# Substitutions in a minibinder against a hydrogenase maturation protease

The target was a hydrogenase maturation protease from Bacillota, or possibly one domain of it. The site was an exposed β-strand with its neighbouring loops and helices, and the binder was a 64-residue miniprotein.

Target sequence: MKLIVAGIGNVLMKDDGLGVYVIQKLSERPWPEQVELVDAGIASFEILDVFCSADHIIVVDTMTAGGEPGTIYRAPLEELGLISNPAVTSLHELHFTEAIKMVNLMGYHPQVIVFGVEPYQVELGMELSPVIAEKIPRLLELVEAEIHHIIDSK

Starting binder: SISEEEYEEVKAEIHRLLGPRTVIMIPFDDDGNEWIAINLPSGEIFNVKRDAASVEAFLRRARQ

The two are predicted to dock like this:
Amino acid sequence: MKLIVAGIGNVLMKDDGLGVYVIQKLSERPWPEQVELVDAGIASFEILDVFCSADHIIVVDTMTAGGEPGTIYRAPLEELGLISNPAVTSLHELHFTEAIKMVNLMGYHPQVIVFGVEPYQVELGMELSPVIAEKIPRLLELVEAEIHHIIDSK
Amino acid sequence: SISEEEYEEVKAEIHRLLGPRTVIMIPFDDDGNEWIAINLPSGEIFNVKRDAASVEAFLRRARQ
């Protein structure tokens, strides 16, 4: 069993980089070999082989779904990525969704869970807004709980 | 609160009543309640407590 935890976003655009920031924080401690942490950046097709190797993928990204800034959502990817719903958007033009579609076309069907966070400030800058920075400990707790749930279910 | 199995049944019923483009997510907040976020393609948003009474009330309203 292999689990990938992928952070998506642009670290040069303040809160847009929160997914990558989470991966950086998770990388500060060791994980079992079955867990791979991936800085996916803005998600290109260059990492398709990595995704094809996984049984489970956890994605961390920003999401606009009408909640207040800092609201954390959890949803399966199929709930988000195959539906044209203008009220719910991923800020990365859904390149990750297209990558997973390619993985599926190649015959691989990882189970994908998304943790999405409502951003506060998406503008040029290297730091998370205070609103989002305050939520990082809770987000890390939720993501880590999901990792352990997946690992321990096997 | 409702079980994971009940939640999956509720999701299927919401998609049946309100359409497959309705997005259903679990939000996390600090108030100690468990919620279900239901986002319609129209932009209309419902936050429903994750308990049997609240879910049933929502489903009854959606059936009308």

All structures and binding outcomes here came from computer prediction, not from measurement.

At the start, the binder's first strand lay alongside the target's strand, with the backbones of binder Ile26 and Phe28 hydrogen bonded to those of target Arg74 and Ile72, respectively. Binder Met25 packed among target Met63, Tyr73, Ala75 and Leu80, while binder His15 hydrogen bonded to target Glu79. Each trial made one substitution in the best binder so far, called the incumbent.

## 1. Proline 20 to glutamate

With proline 20 changed to glutamate, the predicted strength of binding persisted. Neither residue made a lasting contact with the target from this binder loop, so the added charge and flexibility apparently mattered little. The starting design remained the incumbent.

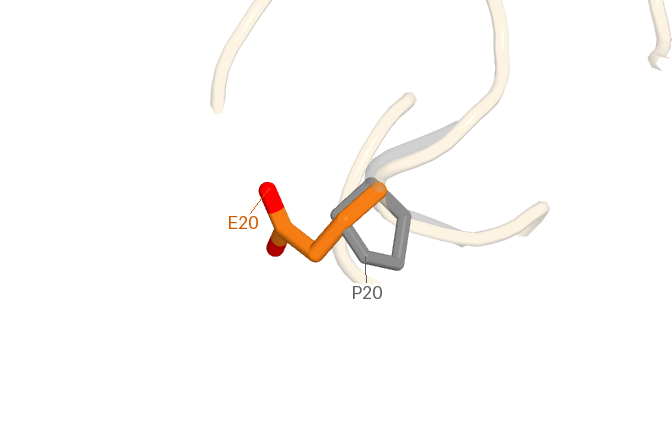
Proline 20 to glutamate, with the old side chain gray and the new one orange; target residues, blue in these close-ups, are too distant to appear. These views use one predicted model apiece and draw its polar contacts as dashes; the text counts only contacts that most of the models share.

## 2. Leucine 40 to valine

Predicted binding for the leucine 40 to valine variant seemed weaker than for the incumbent. Leu40, on the binder's second strand, had only grazed target Asn85 and Ala87, and the variant could not be placed reliably on the target. Such light contacts hardly explained the loss, though the shorter valine may have packed less well within the binder itself. Leucine stayed.

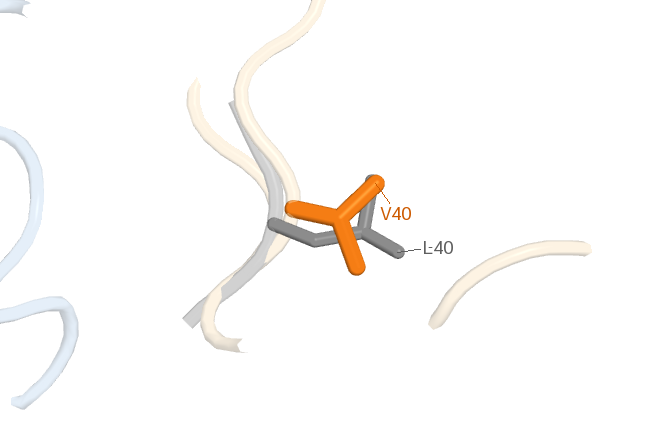
Leucine 40 to valine, with no target residue near enough to draw.

## 3. Leucine 40 to proline

In the leucine 40 to proline variant, the modelled association with the target was far weaker than in the incumbent. The faint contact with target Asn85 and Ala87 again gave way to an uncertain placement. Proline lacks a backbone NH and fits poorly within a sheet, so it may have distorted the strand as well as removing leucine's packing. It was discarded.

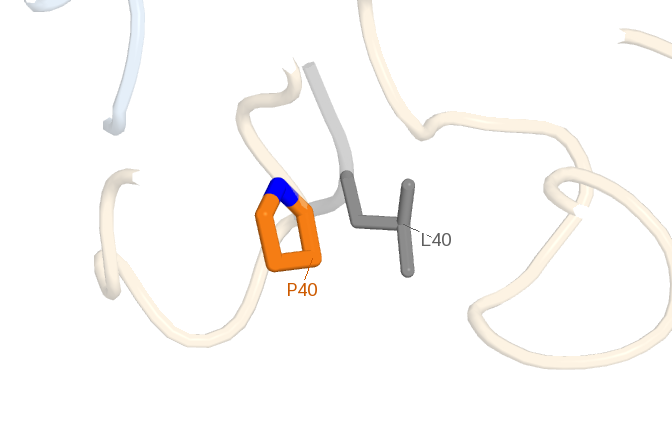
Leucine 40 to proline, with no target residue in drawing range.

## 4. Phenylalanine 28 to alanine

The phenylalanine 28 to alanine variant was predicted to bind less tightly than the incumbent. Besides its backbone pairing, binder Phe28 had packed against target Ile72, Arg74 and Leu142. No dependable binding arrangement emerged with alanine, whose methyl group presumably left that largely nonpolar patch uncovered. Phenylalanine was retained.

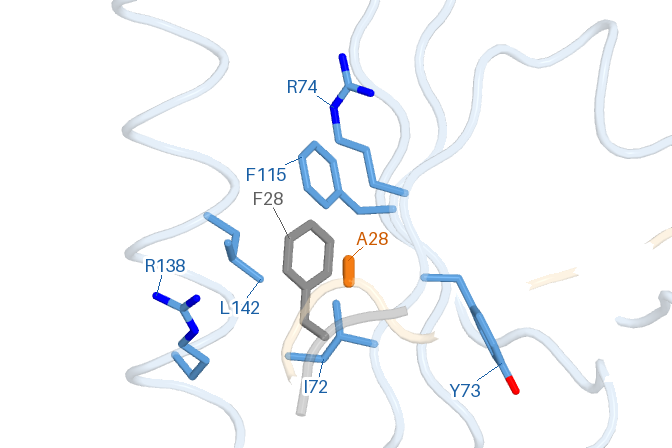
Phenylalanine 28 to alanine, shown with target Ile72, Tyr73, Arg74, Phe115, Arg138 and Leu142.

## 5. Valine 23 to leucine

When valine 23 became leucine, the computed strength of binding shrank sharply. Val23, on the binder's first strand, had rested against target Asn85 and Val88, whereas the leucine variant had no trustworthy position on the target. Leucine is longer and less inclined to form strands, so either crowding or a disturbed backbone could have been responsible. The incumbent stood.

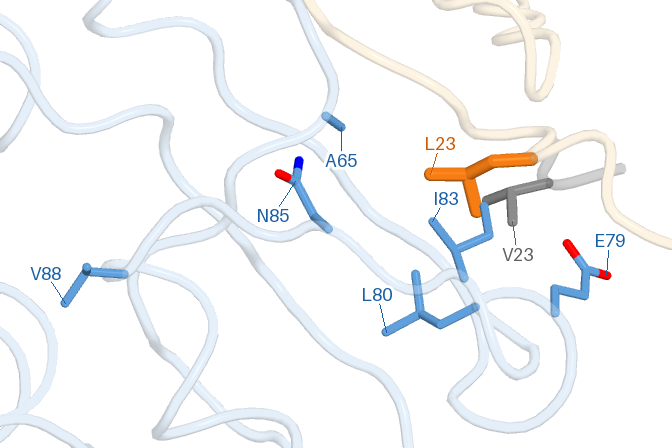
Valine 23 to leucine, among target Ala65, Glu79, Leu80, Ile83, Asn85 and Val88.

## 6. Alanine 37 to glutamine

Predicted binding for the alanine 37 to glutamine variant seemed stronger than for the incumbent. Ala37, on the binder's second strand, had merely brushed target Tyr73, but Gln37 hydrogen bonded to the backbone of target Ala65. A longer side chain ending in an amide plausibly suited this loop, where backbone groups were available as partners.

Neighbouring contacts shifted too. Binder Met25 exchanged target Met63 for Ala65 and Val88, binder Asn39 traded its hydrogen bond with target Asn85 for one to the Ala87 backbone, and binder Val23 lost its packing on Asn85. The gain may therefore have involved a wider resettling. This variant became the incumbent.

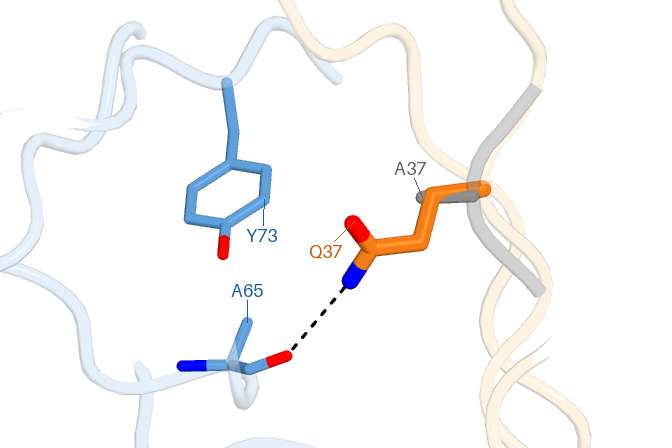
Alanine 37 to glutamine, beside target Ala65 and Tyr73.

## 7. Arginine 16 to glutamate

In the arginine 16 to glutamate variant, the modelled association was about as strong as in the incumbent. This position on the binder's first helix had no persistent target contact before or after, which probably explained why even a charge reversal was tolerated. The substitution was not carried forward.

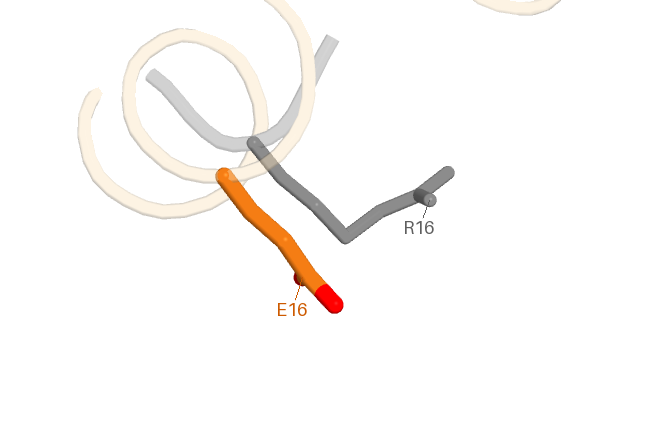
Arginine 16 to glutamate, with no target residue close enough to show.

## 8. Aspartate 51 to glutamate

The aspartate 51 to glutamate variant was expected to bind about as tightly as the incumbent. The substitution lengthened a binder loop side chain while preserving its charge, and neither version steadily engaged the target. Aspartate stayed.

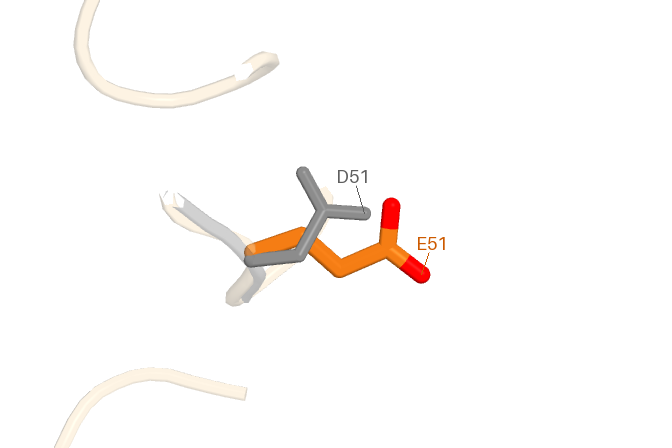
Aspartate 51 to glutamate, with no target residue nearby to draw.

## 9. Proline 27 to arginine

With proline 27 replaced by arginine, the predicted strength of binding grew greatly. Pro27, between the binder's two backbone-pairing residues, had packed on target Tyr73. Arg27 kept that contact and also reached target Thr71. Its long side chain could cover more of the target's strand, and removing proline may have let the binder's strand adopt a more regular shape. This trial could not separate those effects.

Elsewhere, binder Glu4 gained a salt bridge with target Arg74. Binder Arg50 came close to that same positive residue, a potentially repulsive pairing, and binder Arg21 lost its hydrogen bond to the target Ser84 backbone. The variant, carrying both Gln37 and Arg27, became the incumbent.

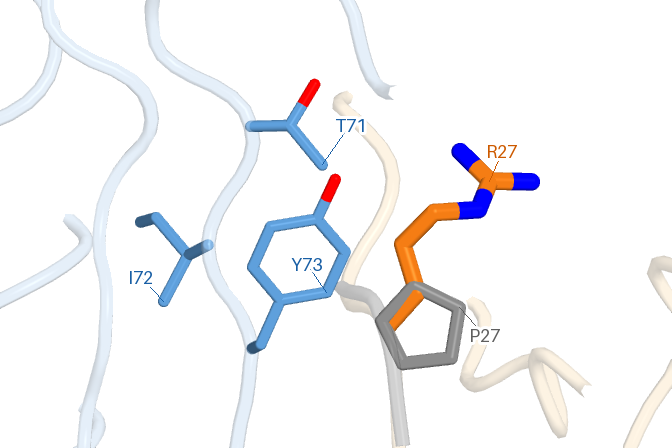
Proline 27 to arginine, alongside target Thr71, Ile72 and Tyr73.

## 10. Tyrosine 7 to leucine

Predicted binding for the tyrosine 7 to leucine variant seemed level with the incumbent. Neither side chain held a contact with the target from this spot on the binder's first helix, so the aromatic ring appeared dispensable to the interface. The incumbent was unchanged.

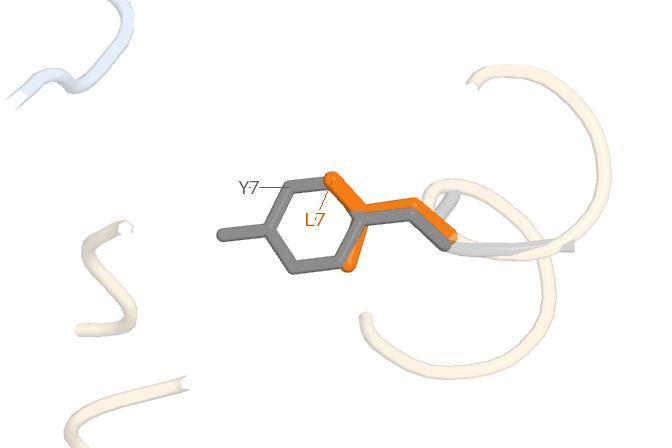
Tyrosine 7 to leucine, with no target residue within drawing distance.

## 11. Isoleucine 26 to tyrosine

In the isoleucine 26 to tyrosine variant, the modelled association was weaker than in the incumbent. Like isoleucine, tyrosine paired with the backbone of target Arg74 and packed against that residue. However, binder Glu4 lost its salt bridge to Arg74, and binder Arg50 no longer sat close to it. The bulkier ring may have displaced the target's arginine, costing more than any relief from repulsion repaid. Isoleucine was kept.

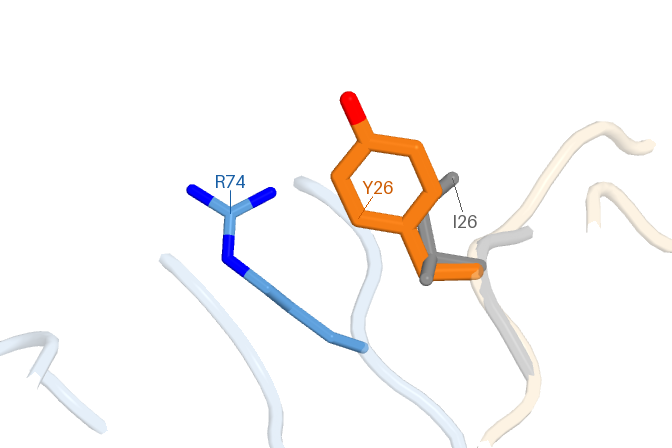
Isoleucine 26 to tyrosine, next to target Arg74.

## 12. Phenylalanine 28 to isoleucine

The phenylalanine 28 to isoleucine variant was predicted to hold the target less tightly than the incumbent. Binder Ile28 preserved the backbone pairing with target Ile72 and the contact with Leu142, but no longer packed on Ile72 or Arg74. Binder Glu34 replaced Glu4 as Arg74's salt-bridge partner, and binder Val23 regained target Asn85. A compact, branched side chain apparently could not span the patch as the ring had, and it was dropped.

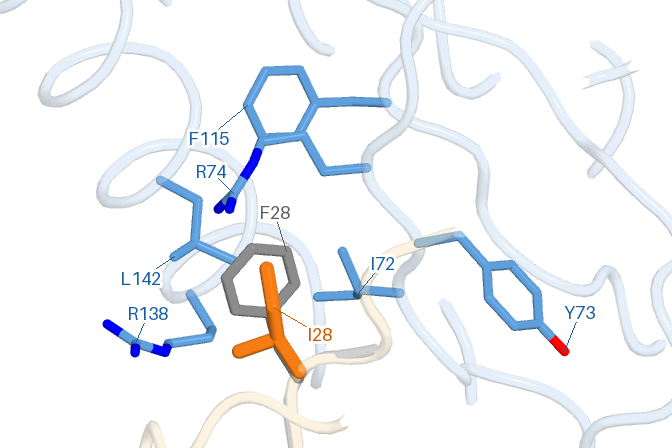
Phenylalanine 28 to isoleucine, shown with target Ile72, Tyr73, Arg74, Phe115, Arg138 and Leu142.

## 13. Aspartate 51 to glutamate

When aspartate 51 to glutamate was tried on the incumbent containing Arg27, the computed strength of binding held about steady. As in trial 8, this binder loop position formed no stable target contact with either acid. The substitution was not adopted.

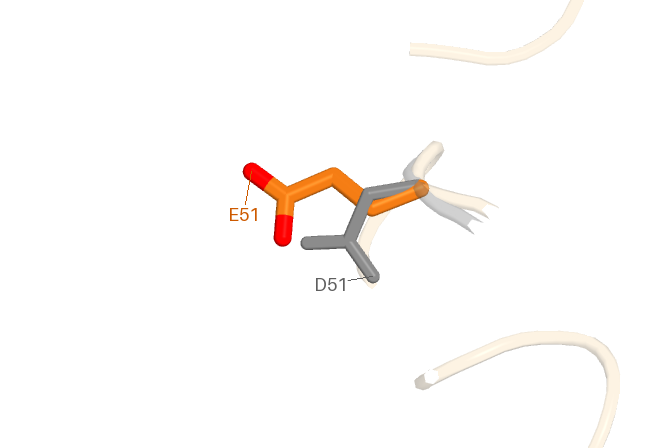
Aspartate 51 to glutamate, with no target residue near enough to appear.

## 14. Arginine 16 to glutamate

Predicted binding for arginine 16 to glutamate, now also tested alongside Arg27, seemed on a par with the incumbent. Binder position 16 still had no steady partner on the target. Binder Arg21 recovered its hydrogen bond to the target Ser84 backbone without evident benefit, suggesting that this bond contributed little. Arg16 stayed.

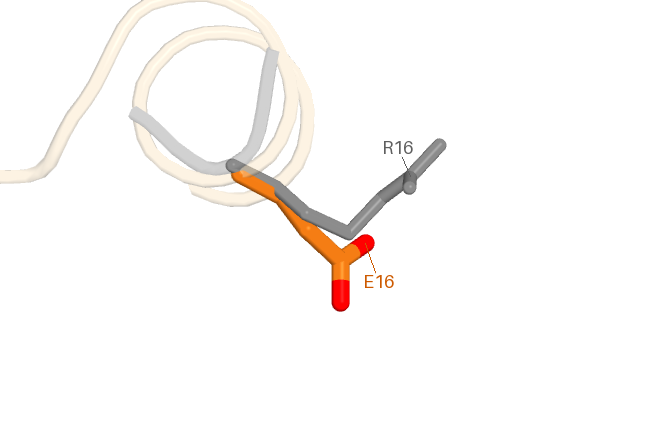
Arginine 16 to glutamate, with no target residue close enough to draw.

## 15. Phenylalanine 28 to methionine

In the phenylalanine 28 to methionine variant, the modelled association was weaker than in the incumbent. Binder Met28 kept the backbone pairing and the packing on target Ile72 and Leu142, and added Tyr73 and Phe115, but lost Arg74. Binder Glu34 also gained a salt bridge to Arg74. The new contacts did not compensate, perhaps because a flexible chain was a poor stand-in for a flat ring against the arginine. Phenylalanine remained.

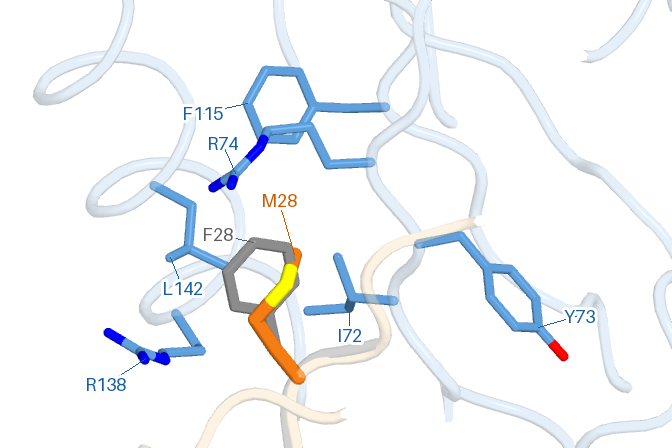
Phenylalanine 28 to methionine, shown with target Ile72, Tyr73, Arg74, Phe115, Arg138 and Leu142.

## 16. Phenylalanine 28 to tyrosine

The phenylalanine 28 to tyrosine variant was predicted to bind about as tightly as the incumbent. Binder Tyr28 preserved the backbone pairing and the packing on target Ile72, Arg74 and Leu142. It added a hydrogen bond to Arg74, while binder Ile45 lost contact with target Gly66. Taken with the alanine, isoleucine and methionine results, this suggested that the aromatic ring was what mattered, with no net gain from the hydroxyl. The incumbent was retained.

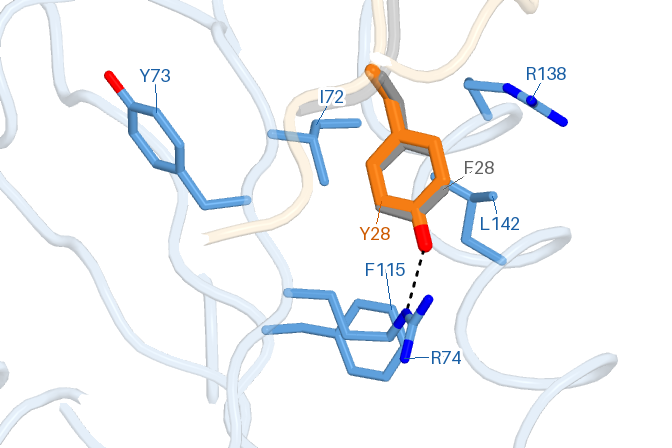
Phenylalanine 28 to tyrosine, shown with target Ile72, Tyr73, Arg74, Phe115, Arg138 and Leu142.

## The resulting binder and the target's preferences

The best design carried alanine 37 to glutamine and proline 27 to arginine. It was predicted to bind far better than the starting design, with a confidently modelled interface.

Final binder: SISEEEYEEVKAEIHRLLGPRTVIMIRFDDDGNEWIQINLPSGEIFNVKRDAASVEAFLRRARQ

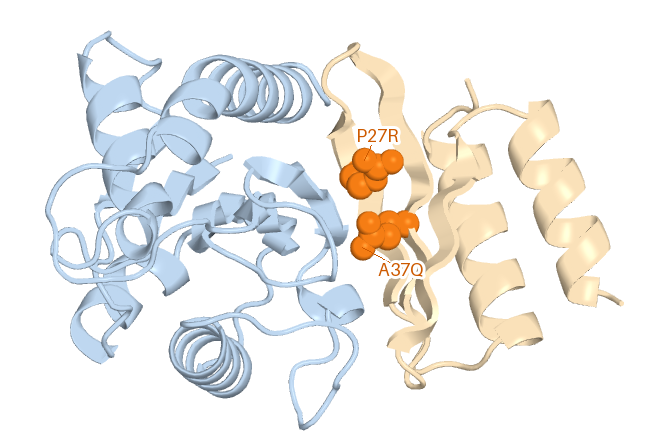
The whole final complex, with the target pale blue, the binder pale orange and the side chains that differ from the start as orange spheres.

The predictions favored a binder strand paired with target Ile72 and Arg74 through the backbones of binder positions 28 and 26. Along that strand, they favored an aromatic ring at 28, arginine over proline at 27, and the compact, branched Ile26 and Val23. On the second strand, they favored glutamine at 37, reaching the target Ala65 backbone, and leucine at 40, perhaps for the binder's own fold.

Other contacts in the final model were never tested directly. Binder Met25 packed on a largely hydrophobic patch, Asn39 hydrogen bonded to target loop backbones, and His15 to target Glu79. Binder Glu4 and Asp30 formed salt bridges with target Arg74 and Lys135, respectively.

The substitutions tried at binder positions 7, 16, 20 and 51 made little predicted difference. The choices to avoid, by these predictions, were alanine, isoleucine or methionine at 28, tyrosine at 26, valine at 40, and especially leucine at 23 and proline at 27 or 40.